Biochemist: A lone histidine stands out in this site, on a loop beside the strands of the target, a cupin type-2 domain-containing protein from Flavobacteriaceae.

The target sequence is: MYQINDTIKNQAFNKLQVSKLNDGPAETLLISLEKDATFPEHTAPRDAQIIVLEGEINFHINSEVYPIKTHQDFKFPKDIPHWVKAMENSKFLIIR

The starting minibinder is: MAEAEIIRKKDSFKVRIKDKGEVNINEASLKEKLKKLKQNKKSKDMQKLFKQALKLKPGESKKFKVTEEMAKYLGVDLDNPMAVLIHAFMFDQ

Here is the predicted structure of the unmutated complex.
């Protein structure tokens, strides 16, 4: 049965909130990150893409900082540590 | 080490640390994670936690602390409790 999901619309800004939108061969994670909160350092098991749906985040990888804004995307490789800080209330996807 | 809470919803679980954040995982995914942990005979503490979570009825919850065994298995520091939850529940084992 096909269904419309409201998860992106309804996930609140309260520190770090993480949901998985898709469990298929490609995973899609939805992150809501309150201003100044962080998504802690970790690695991805596959090459991944961030898509920012709203807000602005600073993506930290290899001691570099990449500011990613609404409707921008950013690709990064597997197995390299990275972390994220929200510069304002932000929602973004991680696809991998 | 921060205390976490796993809360059973209808077909999913919320796992949260007060004032830090939460992760959301559906029941099917948690069952699959438990199945893989049993098959590989890995992390007795994670197996126990997942078994207890799956026994919860909708609306019920359980408080737990991340153990040193779980953190070692996951390859994360106990000092970063949200990273522990993300690795435990959102990433493949």
């Amino acid at each position: 049965m096909y269904q419309i999901n409201d998860t992106i619309k309804n996930q609140a800004f309260n520190k770090l909130q993480v949901s998985k939108l898709n469990d298929g061969p490609a995973e899609t994670l939805l992150i809501s990150l309150e201003k100044d909160a962080t998504f802690p350092e970790h690695t991805a098991p596959r090459d991944a893409q961030i898509i920012v749906l709203e807000g602005e985040i600073n993506f930290h990888i290899n001691s570099e900082v990449y500011p990613i804004k609404t409707h921008q995307d950013f690709k990064f490789p597997k197995d390299i540590p990275h972390w994220v800080k929200a510069m304002e209330n932000s929602k973004f996807l991680i696809i991998r | 080490m921060a205390e976490a809470e796993i809360i059973r919803k209808k077909d999913s679980f919320k796992v949260r640390i007060k004032d830090k954040g939460e992760v959301n995982i559906n029941e099917a995914s948690l069952k699959e994670k438990l199945k893989k942990l049993k098959q590989n005979k890995k992390s007795k503490d994670m197996q126990k936690l997942f078994k207890q979570a799956l026994k919860l009825k909708p609306g019920e919850s359980k408080k737990f602390k991340v153990t040193e065994e779980m953190a070692k298995y996951l390859g994360v520091d106990l000092d970063n409790p949200m990273a522990v939850l993300i690795h435990a529940f959102m990433f493949d084992q």

How do they meet?

Structural biologist: Nothing here is measured: the structures are predicted, and every verdict on binding is inferred from them. The binder's third strand pairs with target Leu16 and Val18, while its fourth helix lies against target Phe39, Pro40 and that histidine, His42. Each trial edits the binder and is compared with the baseline, the best design so far.

Biochemist: What happens with Val23 to Phe and Asn24 to Gln, on the pairing strand?

Structural biologist: By the model, the variant is less likely to bind. Val23 rests against target Val18, and Asn24 hydrogen-bonds to target Val18 and Ser19. Longer side chains may fit poorly here, but the variant cannot be placed reliably.

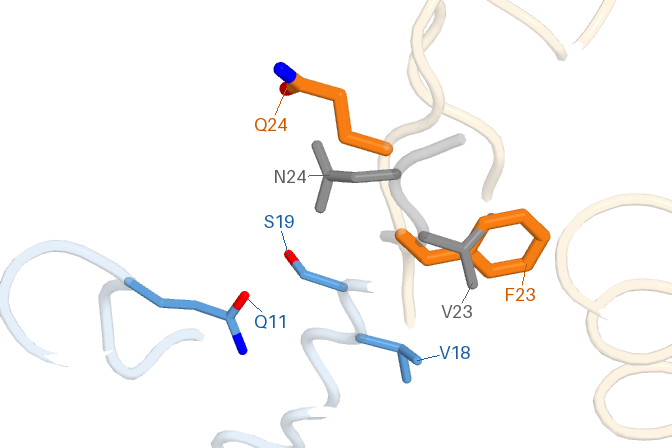
Asn24 to Gln and Val23 to Phe near target Val18 and Ser19, with old side chains gray, new ones orange and target residues blue. Dashes in these pictures mark polar contacts in a single prediction; the text goes by what most predictions agree on, which may be fewer bonds.

Biochemist: And Glu22 to Ile, Val23 to Ala and Asn24 to Asp?

Structural biologist: Binding becomes much less likely in the model. Glu22 pairs through its backbone with target Leu16 and Val18. No dependable pose emerges, though Asp lacks the side-chain hydrogen-bond donor that Asn24 offers the target's backbone.

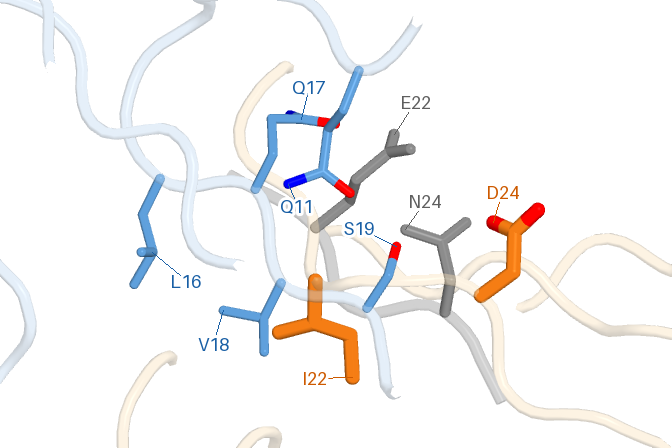
Asn24 to Asp and Glu22 to Ile, laid onto the baseline pose near target Gln17, Val18 and Ser19.

Biochemist: What about Asn24 to Ser with Met90 to Phe?

Structural biologist: The model rates it less likely to bind. Met90, on the fourth helix, lies against target Val18, Ser19, Lys20 and Leu29. A rigid ring may crowd that spot, but the pose is uncertain and Asn24 changes too.

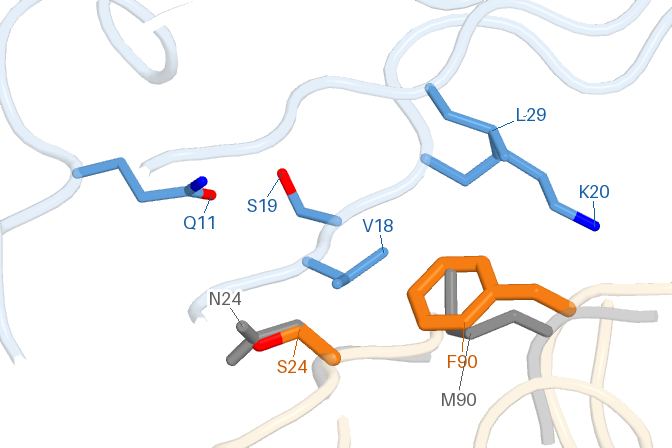
Met90 to Phe and Asn24 to Ser beside target Val18, Ser19, Lys20 and Leu29.

Biochemist: Along that helix, Met82 to Val, Ile86 to Ala and Met90 to Tyr?

Structural biologist: That design is far less likely to bind, by the model, and has no trustworthy placement. Met82 touches target Leu16, and Ile86 covers target Phe39 and Pro40. Shrinking both could strip away hydrophobic contact, while Tyr could crowd position 90.

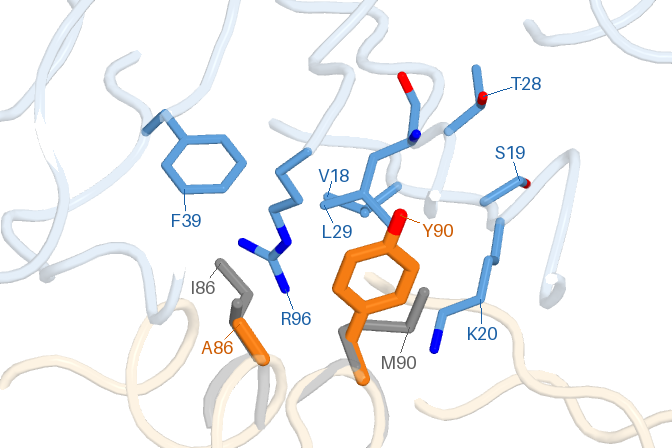
Met90 to Tyr and Ile86 to Ala, laid onto the baseline pose near target Val18, Leu29 and Phe39.

Biochemist: How do Ser29 to Ala and Asp92 to Leu fare?

Structural biologist: The modelled chance of binding is about the same, so the baseline stays. The first helix loses Ser29's hydrogen bond to target Asp23, while the tail loses Asp92's repulsion with target Glu27. Neither replacement keeps a lasting contact, and the effects may cancel.

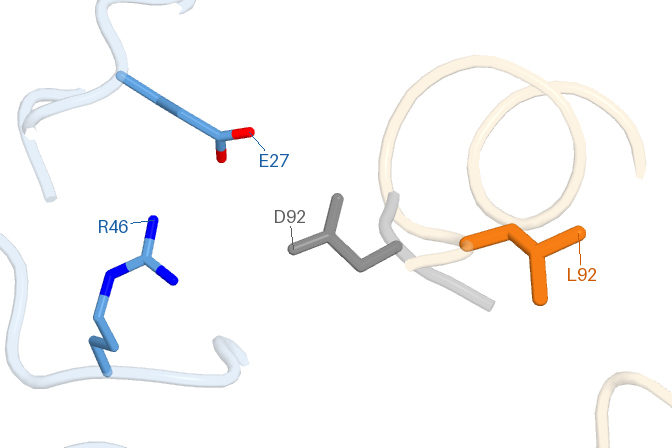
Asp92 to Leu near target Glu27 and Arg46.

Biochemist: And Lys20 to Arg, Ser29 to Glu and Phe91 to Leu?

Structural biologist: The model finds binding about as likely as before. Binder Arg20 loses the backbone bond to target Leu16, and Leu91 only grazes the target where Phe91 leans on target His42 and Arg96. Glu29 may compensate through a salt bridge to target Lys20, despite approaching the like-charged target Asp23.

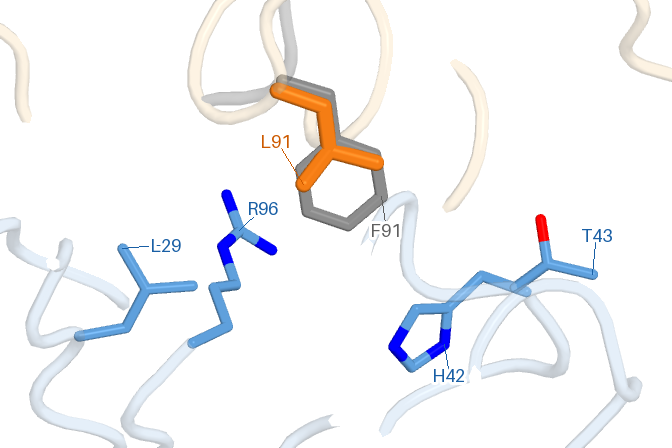
Phe91 to Leu near target His42, Thr43 and Arg96.

Biochemist: What of Met82 to Gln with Ile86 to Val?

Structural biologist: The pair is less likely to bind, the model says. Its pose is unreliable, but a more polar residue by target Leu16 and a smaller one by target Phe39 plausibly weaken the hydrophobic contact.

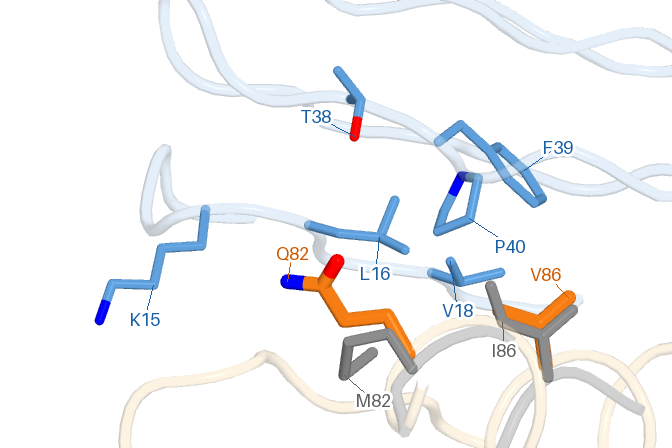
Ile86 to Val and Met82 to Gln near target Leu16, Phe39 and Pro40.

Biochemist: Now Lys20 to Glu, Glu22 to Asp and Ile86 to Phe?

Structural biologist: This design is more likely to bind, by the model, and becomes the baseline with all three edits. Where Ile86 meets target Phe39 and Pro40, Phe86 spans target Val18, Leu29, Phe39 and His42, apparently filling the hollow better. The strand pairing holds, and Asp22 adds a hydrogen bond to target Gln17, so the ring cannot take sole credit.

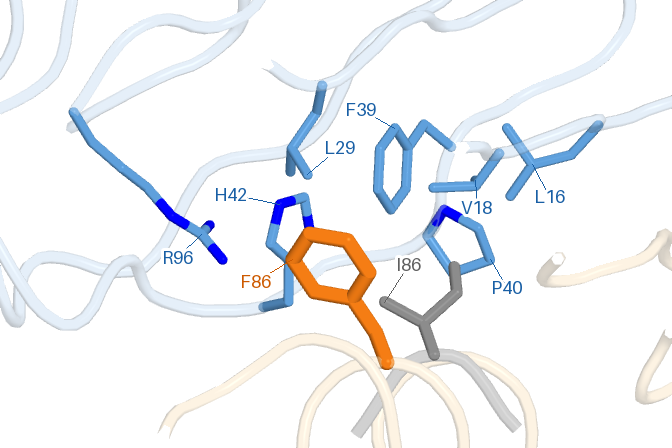
Ile86 to Phe among target Val18, Leu29, Phe39 and His42.

Biochemist: From there, Glu20 to Asp and Asp22 to Ser?

Structural biologist: Predicted binding is less likely. Asp20 loses the backbone bond to target Leu16, and Ser22 keeps its hydrogen bonds but no longer nestles against target Gln17. Binder Met82 also leaves target Leu16, suggesting that this end of the interface loosens.

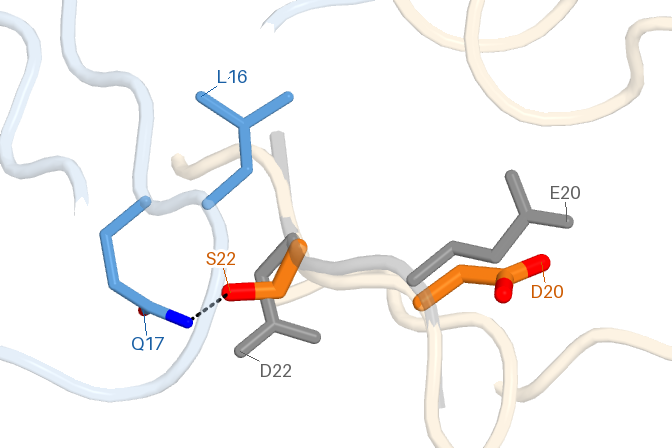
Asp22 to Ser and Glu20 to Asp beside target Leu16 and Gln17.

Biochemist: What about Gly21 to Phe with Phe91 to Gln?

Structural biologist: By the model, it is about equally likely to bind, and neither edit is kept. Phe21 settles against target Leu16, which Gly21 only brushes. Gln91 hydrogen-bonds to target Arg96 and the backbone of target Thr43, perhaps making up for the ring's contacts there.

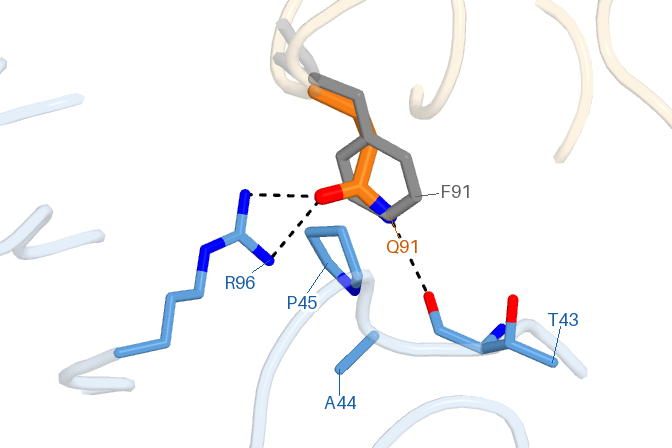
Phe91 to Gln near target Thr43, Pro45 and Arg96.

Biochemist: And Ala53 to Gly with Met90 to Ala?

Structural biologist: The model makes this one much more likely to bind, and both edits enter the baseline. Ala90 gives up methionine's side-chain contacts but keeps the backbone bond to target Lys20. Binder Phe91 now reaches target Leu29 and His42, and Phe86 reaches target Pro40, so a small residue may let the rings settle. Position 53, on the second helix, stays off the interface, though an indirect effect is possible.

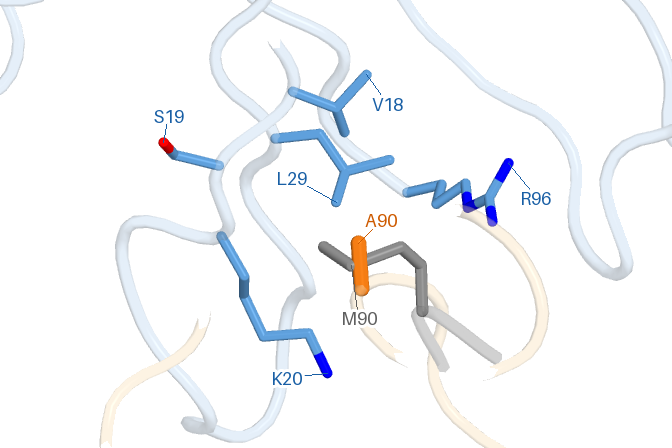
Met90 to Ala near target Val18, Lys20 and Leu29.

Biochemist: How about Ser29 to Phe, Met82 to Ile and His87 to Phe?

Structural biologist: Binding is far less likely, by the model. In the baseline, Ser29 hydrogen-bonds to target Asp23, Met82 touches target Leu16, and His87 skims target His42. The variant has no credible pose, so the contacts cannot assign the blame.

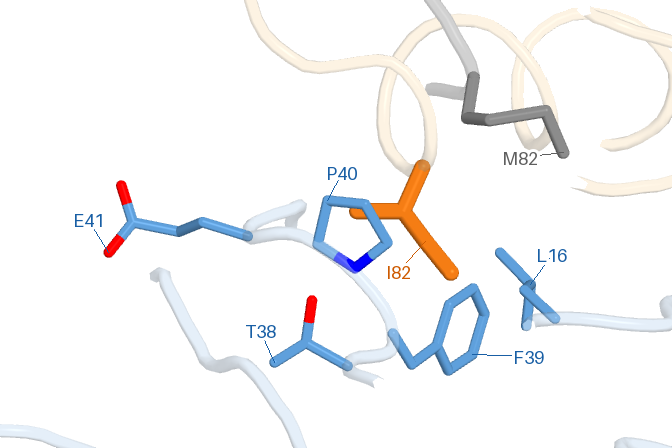
Met82 to Ile, laid onto the baseline pose near target Leu16, Phe39 and Pro40.

Biochemist: Back on the strand, Gly21 to Ala and Asp22 to Ala?

Structural biologist: The model judges it much less likely to bind and cannot place it with confidence. Ala22 cannot make Asp22's side-chain hydrogen bond to target Gln17. That is a plausible cause, since position 21 accepts even Phe in an earlier setting, but neither edit is isolated.

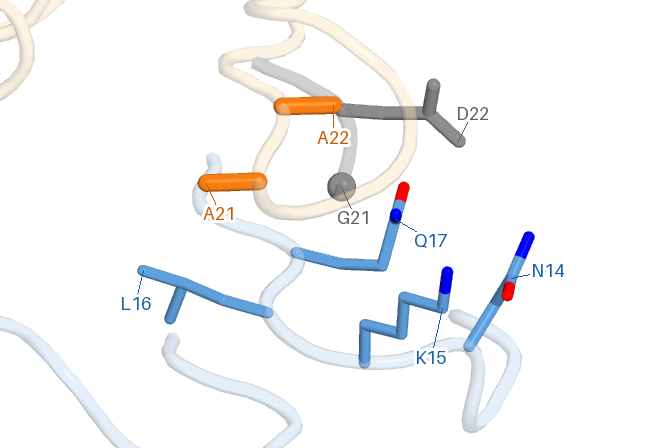
Asp22 to Ala and Gly21 to Ala along target Lys15, Leu16 and Gln17.

Biochemist: What do Ile17 to Leu and Asp92 to Glu do?

Structural biologist: They make binding more likely in the model, and both join the baseline. The longer Glu92 trades a salt bridge with target Lys20 for one with target Arg46 and escapes target Asp23, though it remains near target Glu27. Binder Asp19 gains a salt bridge with target Lys15. Leu17, on the second strand, stays off the target but could contribute indirectly.

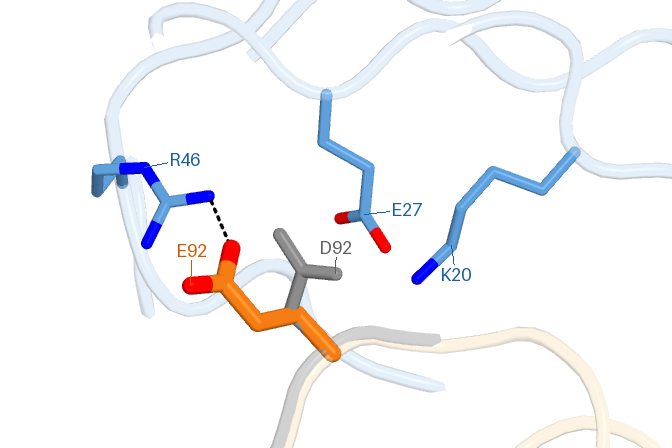
Asp92 to Glu among target Lys20, Glu27 and Arg46.

Biochemist: And Ala90 to Asp with Glu92 to Gln?

Structural biologist: By the model, the result is far less likely to bind. Asp90 forms salt bridges with target Lys20 and Arg96, but puts a charge against hydrophobic target Leu29 and near target Glu27, probably at a cost. Gln92 loses the bridge to target Arg46, and binder Phe86 leaves target Leu16 and Pro40.

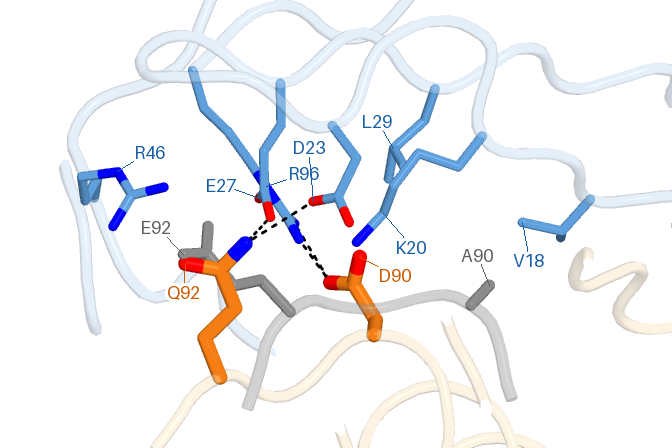
Ala90 to Asp and Glu92 to Gln near target Lys20, Glu27, Leu29, Arg46 and Arg96.

Biochemist: What about Ser29 to Lys, Ala83 to Arg and Phe91 to Asp?

Structural biologist: Binding is much less likely, the model predicts. Lys29 forms a salt bridge with target Asp23, Arg83 lies against target His42, and Asp91 bridges to target Arg96. However, the ring's contacts with target Leu29, Phe39 and His42 vanish, and Asp91 sits near target Glu27. Since neutral Leu and Gln are tolerated in earlier settings, the charge may be the trouble.

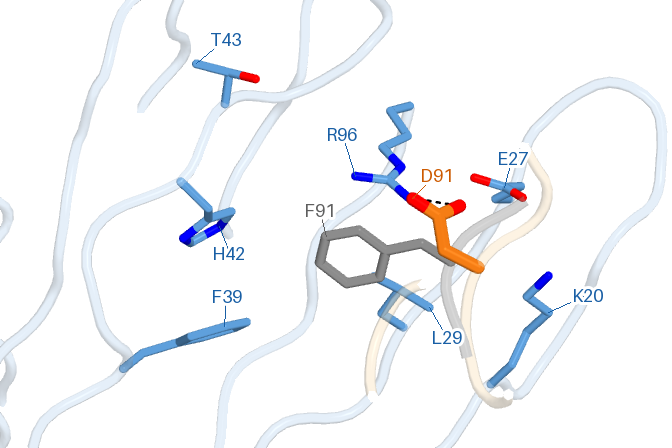
Phe91 to Asp among target Glu27, Leu29, Phe39, His42 and Arg96.

Biochemist: And Asn80 to Ala with Glu92 to Ile?

Structural biologist: The model again finds binding far less likely. Ala80, in the loop before the fourth helix, loses the hydrogen bond to target Glu41's backbone, and Ile92 loses the bridge to target Arg46. Binder Met82 slips off target Leu16 and Pro40, suggesting that these polar links help position the helix.

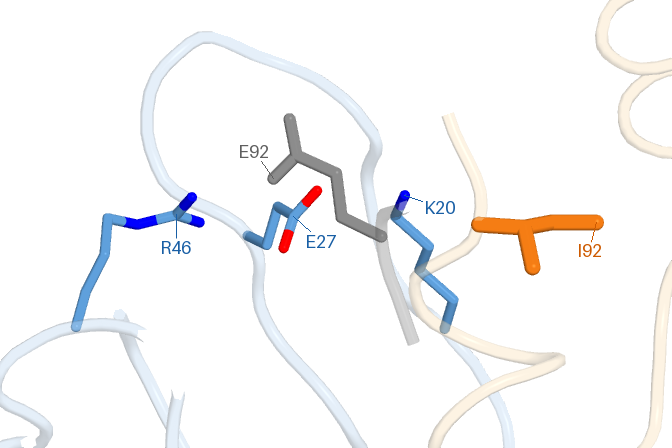
Glu92 to Ile near target Lys20, Glu27 and Arg46.

Biochemist: How do Asp22 to Ser and Phe86 to Ile fare?

Structural biologist: That variant is much less likely to bind, by the model. Ile86 keeps target Val18 and Phe39 but misses target Leu16, Pro40 and His42, while Ser22 again fits less closely against target Gln17. The smaller footprint fits a preference for a ring at 86, though Ser22 may share the blame.

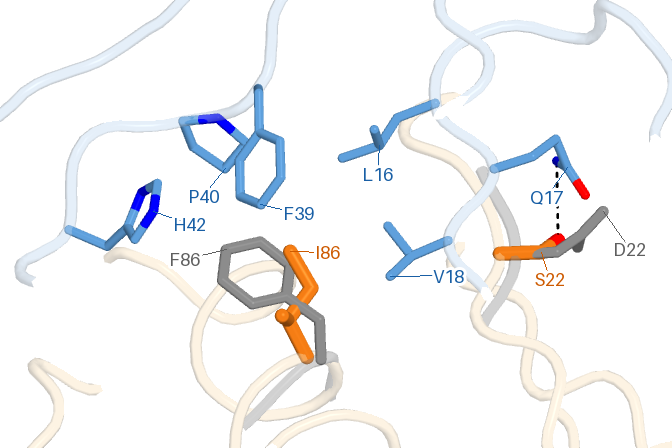
Phe86 to Ile and Asp22 to Ser near target Gln17, Val18, Phe39 and His42.

Biochemist: Which design is best overall?

Structural biologist: The one carrying Ile17 to Leu, Lys20 to Glu, Glu22 to Asp, Ala53 to Gly, Ile86 to Phe, Met90 to Ala and Asp92 to Glu. By the model, it is far more likely to bind than the start, and its interface is predicted with confidence.

Its sequence is: MAEAEIIRKKDSFKVRLKDEGDVNINEASLKEKLKKLKQNKKSKDMQKLFKQGLKLKPGESKKFKVTEEMAKYLGVDLDNPMAVLFHAFAFEQ

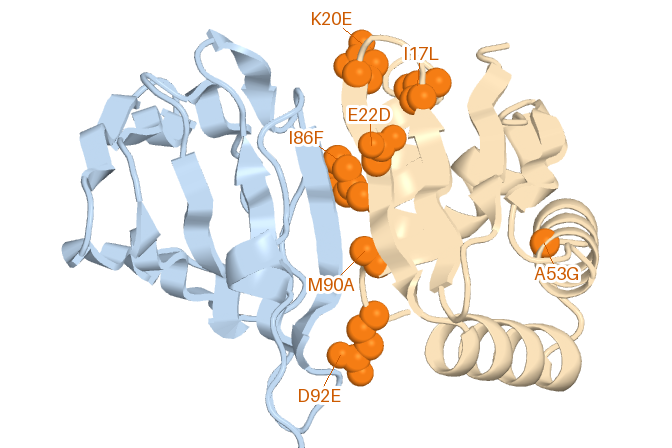
The final complex, with the target pale blue, the binder pale orange and side chains that differ from the start as orange spheres.

Biochemist: So what does this target want from a binder?

Structural biologist: The predictions favor a strand paired with target Leu16 and Val18 through binder Glu20, Asp22 and Asn24, with Asp22 also hydrogen-bonding to target Gln17. Beside it, they favor a hydrophobic face: flexible Met82 against target Leu16 and Pro40, aromatic Phe86 across target Val18, Phe39 and His42, and a small Ala90 that seems to leave room for Phe91. At the edges, they favor Asn80 reaching target Glu41's backbone and a long acidic residue at 92 reaching target Arg46.

Most edits come in groups, so individual preferences remain inferences. Still, the predictions argue against replacing Asn24 or Met82, shrinking binder position 22 to Ser or Ala, shrinking position 86, placing a ring at 90, or putting Asp at 90 or 91, where new salt bridges do not appear to repay the disturbed hydrophobic contacts.